# Side-chain changes in a minibinder for sigma-70

The target is RNA polymerase subunit sigma-70.

Target sequence: MDLNETYDFLMQIRRKEIIIRRKETQRDELRACLLPGAIRYDRDRVQSTPTDKMADVIARVDELDREIEQLRREKASLVIEISDAIETLEDDYERTVLTEFYIARAPMTEVADAINYSVRRAYHFRKMGVTHLGEVLG

Starting binder sequence: DWRLLFYREDIEQYVKHLAEEEPDLTAEEVYEEIVDLFGPDDPELLEIAREAAEEWERRKEARQ

The two are predicted to dock like this:
Amino acid sequence: MDLNETYDFLMQIRRKEIIIRRKETQRDELRACLLPGAIRYDRDRVQSTPTDKMADVIARVDELDREIEQLRREKASLVIEISDAIETLEDDYERTVLTEFYIARAPMTEVADAINYSVRRAYHFRKMGVTHLGEVLG
Amino acid sequence: DWRLLFYREDIEQYVKHLAEEEPDLTAEEVYEEIVDLFGPDDPELLEIAREAAEEWERRKEARQ
Repeated sequence: MDLNETYDFLMQIRRKEIIIRRKETQRDELRACLLPGAIRYDRDRVQSTPTDKMADVIARVDELDREIEQLRREKASLVIEISDAIETLEDDYERTVLTEFYIARAPMTEVADAINYSVRRAYHFRKMGVTHLGEVLG
Repeated sequence: DWRLLFYREDIEQYVKHLAEEEPDLTAEEVYEEIVDLFGPDDPELLEIAREAAEEWERRKEARQ
């Protein structure tokens, strides 16, 4: 893989997390519409249509829950695939930096602490790791 | 493009931490570091690296 393709491979987890977070936000906002306080604020206006509205909201929440669960399973498969690829690297610092940054999603300050190096050096290990991973994945 | 947006964010974070660890680097050294680390054959990445080096010089002078 060239450098760009290797970055795309490593970024799959982050891209999946963004989609998951967006759907979780949508689901949580809809769940708020089902809370007793939200419904009770409109107590006298829960008329002939509110049951249909609640059923529609419940159905959409259920659909989002299923979508989120499927996306989380896909993310777990990506974590396994990408972690297995990182573990083929010979250098321990490269493996650790790639795992912490791309899998654990730690900021580079925490990654640097994990390997007991400066942040500058941790970025260098990351670049070397990405380059070598691309060579291994071919 | 997700790739370019990520690279810009990544470079900005690197430079922020570089300022903490190596505040005395010249703008030329910062430019060379970014080019080496982020690997640009890409003209847009070279422009981002140049912008970061110019901002570095401005911040370094402002601290004075």

Every structure and binding outcome below is a prediction drawn from a computed model of the interface, not a measurement.

## W to M at position 2 and R to N at position 3

The modeled complex suggests that these changes leave binding about level with the starting design, our first template. On the binder's first helix, W2 rests against target I18, whereas M2 finds no lasting partner. Position 3 trades a hydrogen bond to target N4 for one to D8, and binder D10 gains one to target Y123. Gains and losses may cancel, and the template stays.

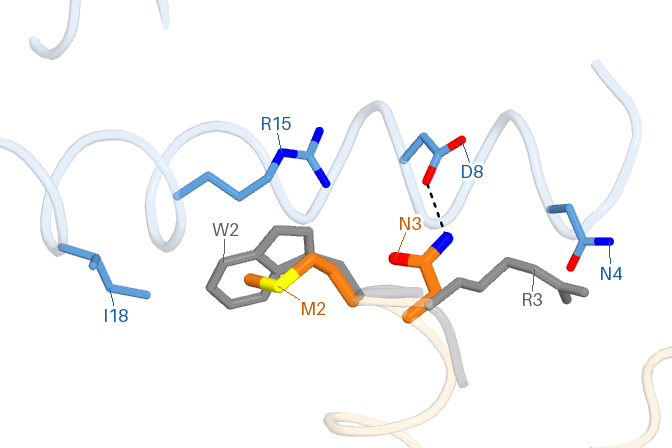
Positions 2 (W to M) and 3 (R to N), with old side chains gray, new ones orange, and target N4, D8, R15 and I18 blue. Dashes in these pictures mark polar contacts in a single prediction; a bond that most other predictions lack is treated as absent in the text.

## E to D at position 21 and L to F at position 25

Compared with the template, this variant is predicted to bind about equally well. Binder E21 hydrogen-bonds to the backbone of target V119 and R120; aspartate, one carbon shorter, loses that hold. The new ring at loop position 25 settles against target R120, perhaps compensating. Neither change is kept.

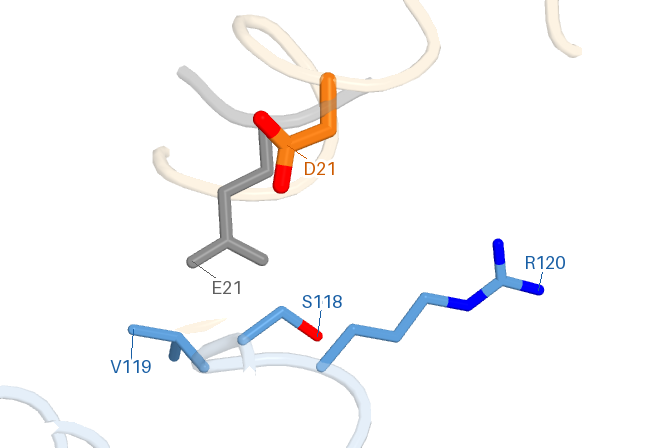
E to D at position 21, beside target S118, V119 and R120.

## D to N at position 41

The predicted interaction gains strength over the template. Neither residue at this loop position steadily touches the target, so direct contacts do not explain the gain. Elsewhere, binder W2 picks up target M11 and R15, binder D10 bonds to target Y123, and binder E33 loses its bond to target H124. Removing a negative charge may help indirectly. This variant becomes the template.

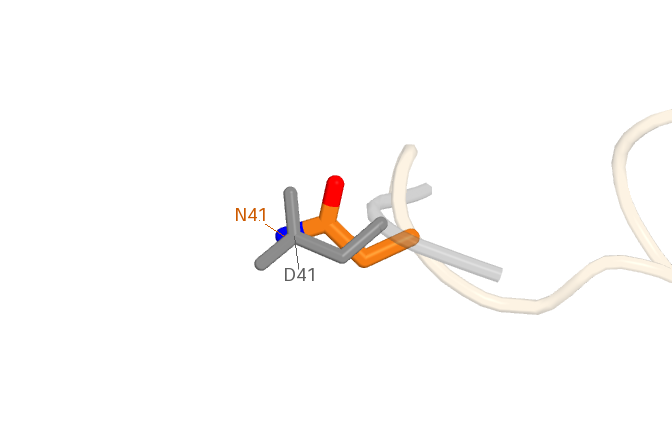
D to N at position 41, with no target residue near enough to draw.

## F to S at position 6 and G to D at position 39

The model suggests that this pair greatly loosens binding. Binder F6 lies against target M11, R14 and F101, while the small, polar serine only grazes the first two. Binder D39 makes closer contact with target L3 than glycine does. Lost hydrophobic packing is a plausible cause, although replacing a flexible loop glycine could also hurt. Both changes are discarded.

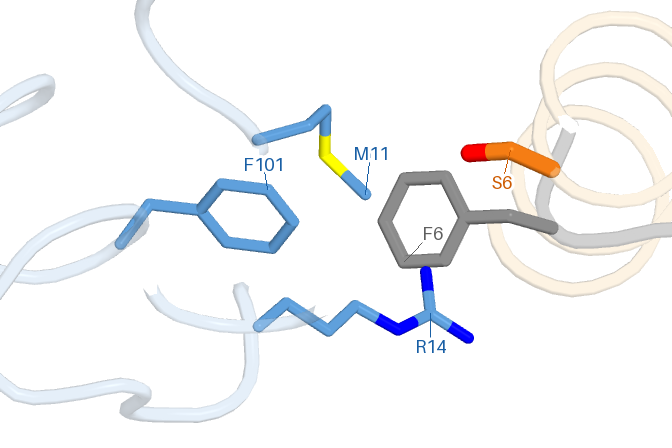
F to S at position 6, with target M11, R14 and F101.

## W to I at position 2 and F to L at position 6

Set against the template, this variant is predicted to bind better. Binder W2 touches target M11 and R15, whereas I2 meets R15, I18, I19 and R22. Binder L6 gives up target F101 but keeps M11 and R14 and adds R15 and I18. Binder Y7 also gains hydrogen bonds to target N4 and D8.

Branched aliphatic side chains may fit better than rings among this target helix's isoleucines and arginine stems. Neither change can be credited alone, and both enter the template.

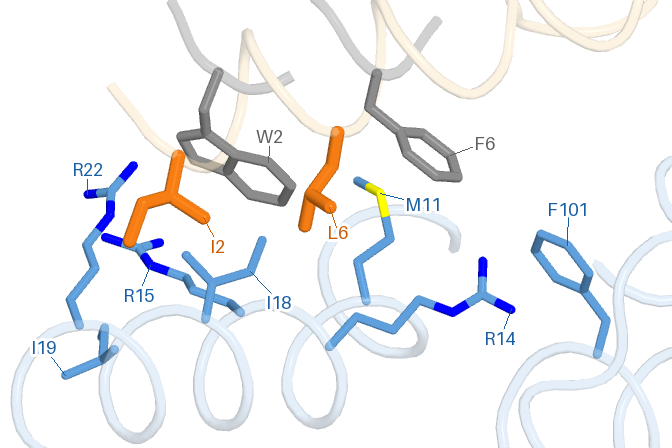
Positions 2 (W to I) and 6 (F to L), along target M11, R14, R15, I18, I19 and R22.

## F to I at position 38

The modeled interaction loses much of its strength. On the binder's second helix, the backbone of F38 hydrogen-bonds to target N4. With isoleucine, it bonds to target Y7 instead, and the residue meets target Y123. Binder I2 also parts from target R22. Isoleucine branches close to the backbone and may shift how the binder sits. F38 stays.

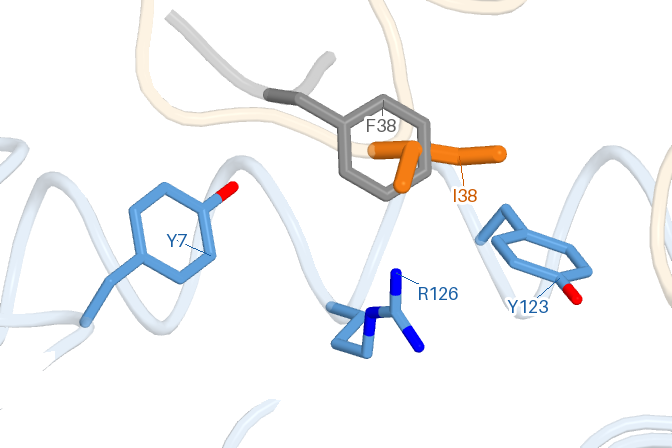
F to I at position 38, near target Y7, Y123 and R126.

## H to V at position 17

The modeled complex suggests that this change makes little difference to binding. Histidine and valine both lean on target V119, so that contact apparently needs no ring. The template keeps H17.

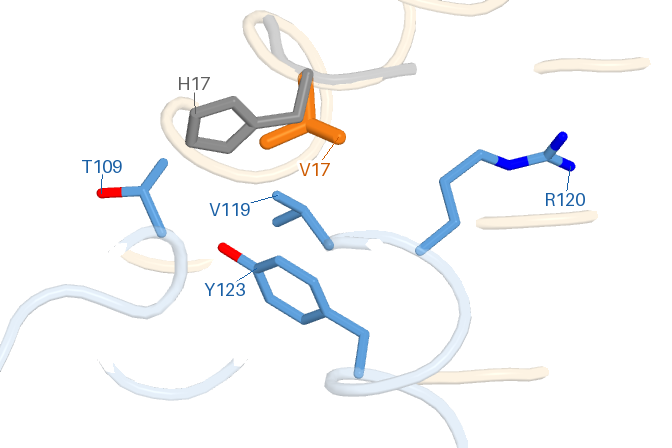
H to V at position 17, among target T109, V119, R120 and Y123.

## Y to T at position 7 and E to Q at position 21

This variant's predicted binding is far worse than the template's. Binder Y7 hydrogen-bonds to target N4 and D8 and lies against target Y7 and M11; the shorter threonine holds none of them. Binder Q21 lacks glutamate's charge and its faint contact with target S118, V119 and R120. Either loss could matter, and neither change is kept.

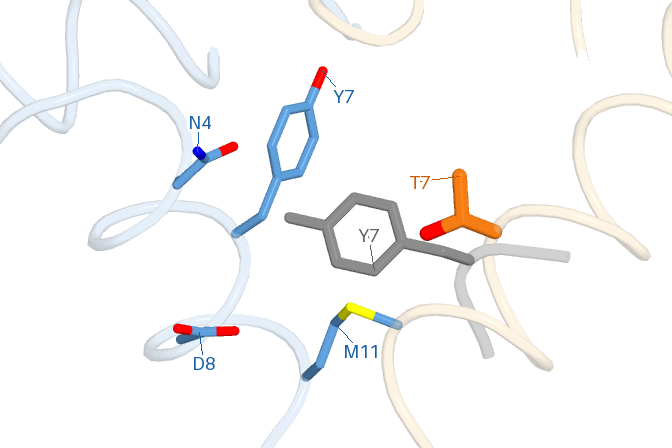
Y to T at position 7, facing target N4, Y7, D8 and M11.

## Y to L at position 7 and D to N at position 36

The computed interaction loses strength against the template. Leucine, though hydrophobic, retains none of the tyrosine's contacts. Neutralizing binder D36 replaces its salt bridge to target K127 with a backbone hydrogen bond. New contacts around target T109 and R120 seem insufficient to compensate, and the template stands.

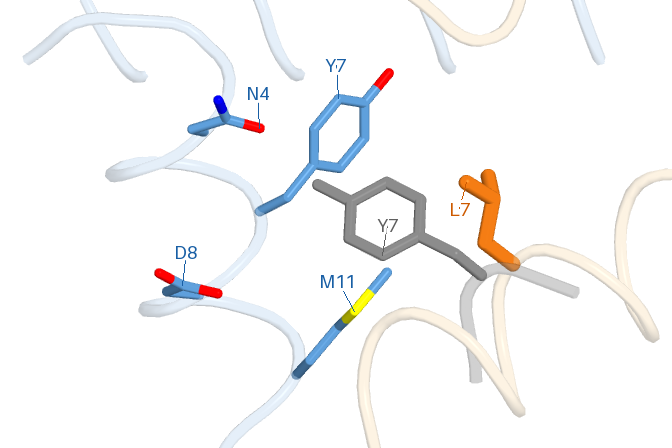
Y to L at position 7, facing target N4, Y7, D8 and M11.

## E to V at position 21

The model suggests that this single change sharply loosens binding. Binder E21 only brushes target S118, V119 and R120 in this template, so losing that touch hardly explains the size of the drop. Valine is uncharged and poorly suited to helices, and distant contacts at binder positions 2, 6 and 7 also slip, suggesting a wider disturbance. E21 stays.

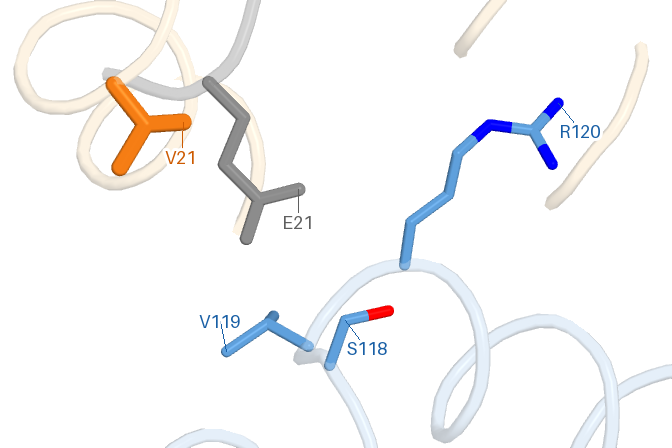
E to V at position 21, beside target S118, V119 and R120.

## E to D at position 21 and F to M at position 38

Compared with the template, this variant is expected to bind far worse. Binder D21 has no stable partner, and M38, like I38, meets target Y123 while losing the backbone bond to target N4. Methionine is unbranched, so the missing ring is a likelier common cause than branching, although D21 may contribute here. Both changes are dropped.

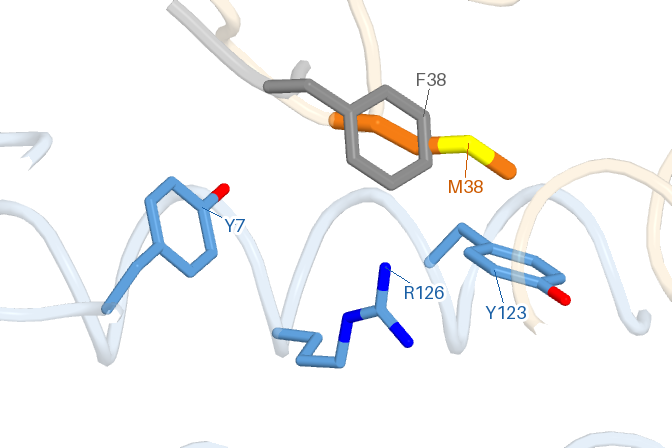
F to M at position 38, near target Y7, Y123 and R126.

## Y to F at position 7 and L to M at position 37

The predicted interaction keeps roughly the template's strength. Binder F7 loses the tyrosine's hydrogen bonds and packing, merely skimming target N4. Binder M37 preserves leucine's contacts with target Y7, Y123 and K127 but not H124, and binder F38 gains packing against target Y7. The contacts of binder Y7 thus appear dispensable here, perhaps offset by that new packing. The template is unchanged.

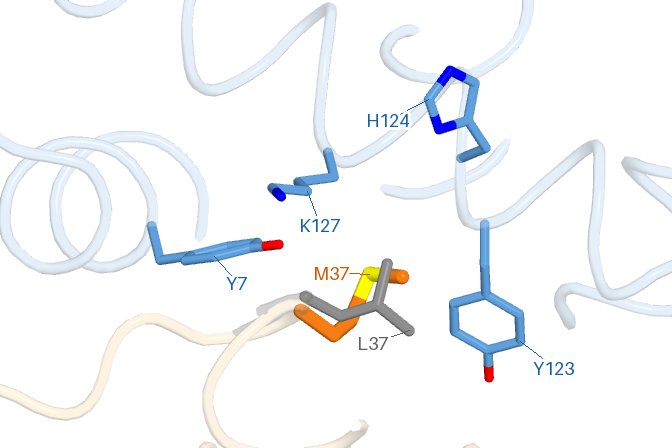
L to M at position 37, with target Y7, Y123, H124 and K127.

## R to M at position 3 and Y to W at position 7

The modeled complex points to much looser binding. Binder M3 lies against target D8, M11 and R15 but cannot form arginine's salt bridge to D8. Binder W7 retains only a glancing contact with target Y7. The lost charge pair, the bulkier ring or both may be responsible, and neither change is kept.

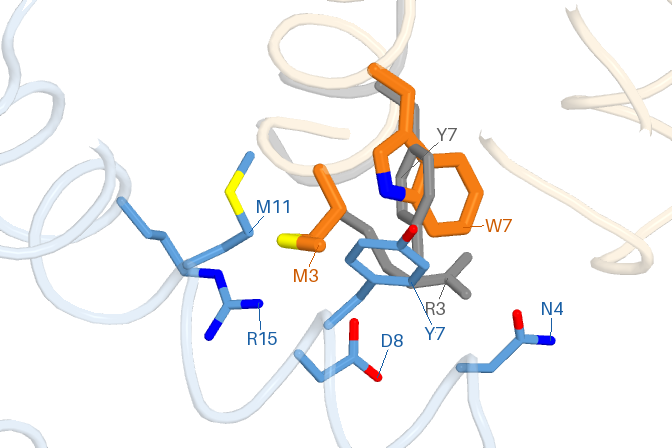
Positions 3 (R to M) and 7 (Y to W), with target N4, Y7, D8, M11 and R15.

## D to Q at position 10 and L to E at position 18

Against the template, this variant's computed binding is far worse. Binder position 10 exchanges a salt bridge to target R126 for packing against M11 and F101. Binder E18 keeps leucine's contact with target R120 and adds a salt bridge and a hydrogen bond there, but binder R3 loses target D8. The new bonds apparently fail to repay what is lost, and the template stays.

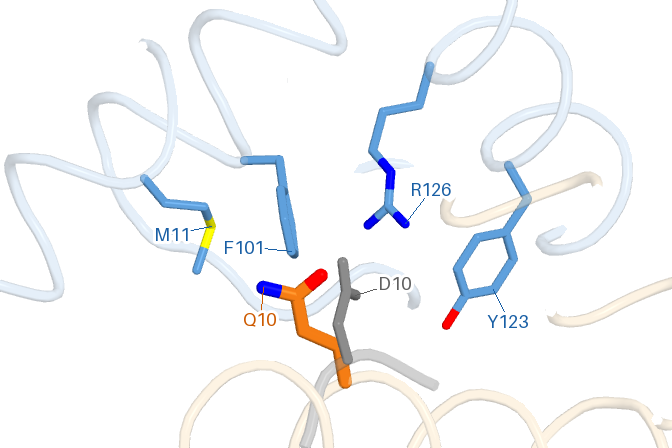
D to Q at position 10, among target M11, F101, Y123 and R126.

## H to D at position 17

The modeled interaction gains strength over the template. Aspartate keeps the contact with target V119 and adds packing and a hydrogen bond to target Y123. One helical turn away, binder E21 settles onto target S118 and V119 and bonds to the backbone of R120. Since valine brings no gain, a short, charged hydrogen-bond acceptor probably suits this site better than packing alone. D17 joins the template.

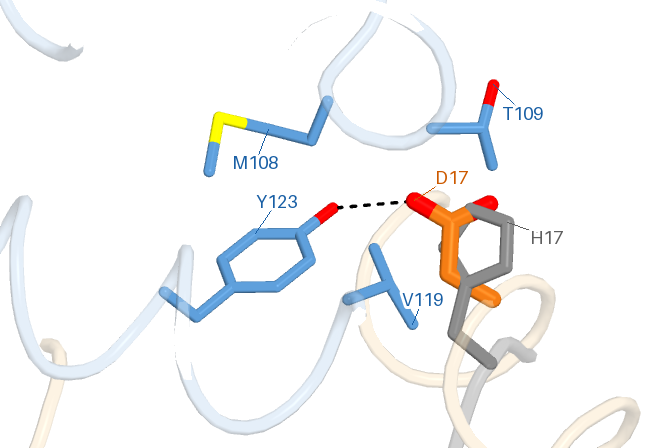
H to D at position 17, with target M108, T109, V119 and Y123.

## L to M at position 45

The model suggests that binding is essentially unchanged. On the binder's third helix, either side chain scarcely reaches target N4. The salt bridge from binder R3 to target D8 and some contacts of binder Y7 disappear without evident cost. L45 is retained.

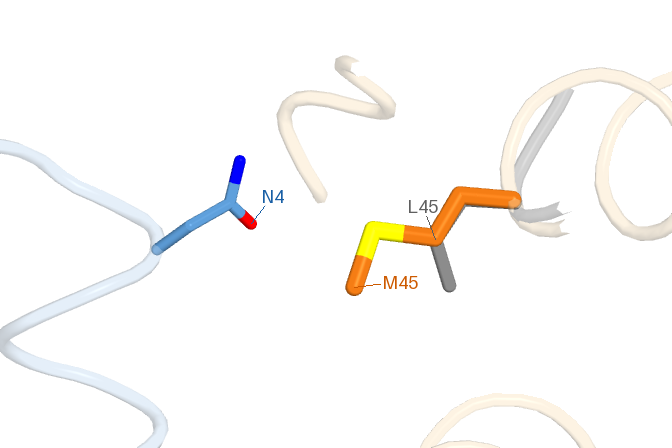
L to M at position 45, near target N4.

## The resulting design and what the target favors

The best design carries W to I at position 2, F to L at position 6, H to D at position 17 and D to N at position 41. It is predicted to bind far better than the starting design, with a confidently modeled interface.

Final binder sequence: DIRLLLYREDIEQYVKDLAEEEPDLTAEEVYEEIVDLFGPNDPELLEIAREAAEEWERRKEARQ

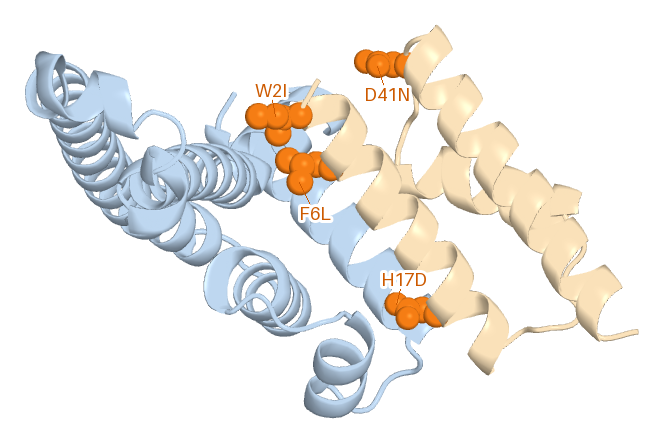
The final complex, with the target pale blue, the binder pale orange and side chains that differ from the start as orange spheres.

The predictions favor branched aliphatic residues at binder positions 2 and 6, taken together, against the target helix spanning M11 to I19. They favor aspartate at 17 to bond with target Y123, glutamate at 21 to reach the backbone of target V119 and R120, and neutral asparagine at 41. Phenylalanine is preferred at 38, while binder Y14, L18 and L37 supply packing around target R120 and Y123.

The best model also pairs charges: binder R3 with target D8, binder D10 with target R126, binder E22 and E33 with target R120, and binder D36 with target K127. None of these pairs is tested in isolation.

The predictions most clearly disfavor valine at 21 and isoleucine at 38. With less certainty, because the changes come in pairs, they favor tyrosine or phenylalanine at 7 and argue against serine at 6, methionine at 38 and neutralizing positions 10 or 36.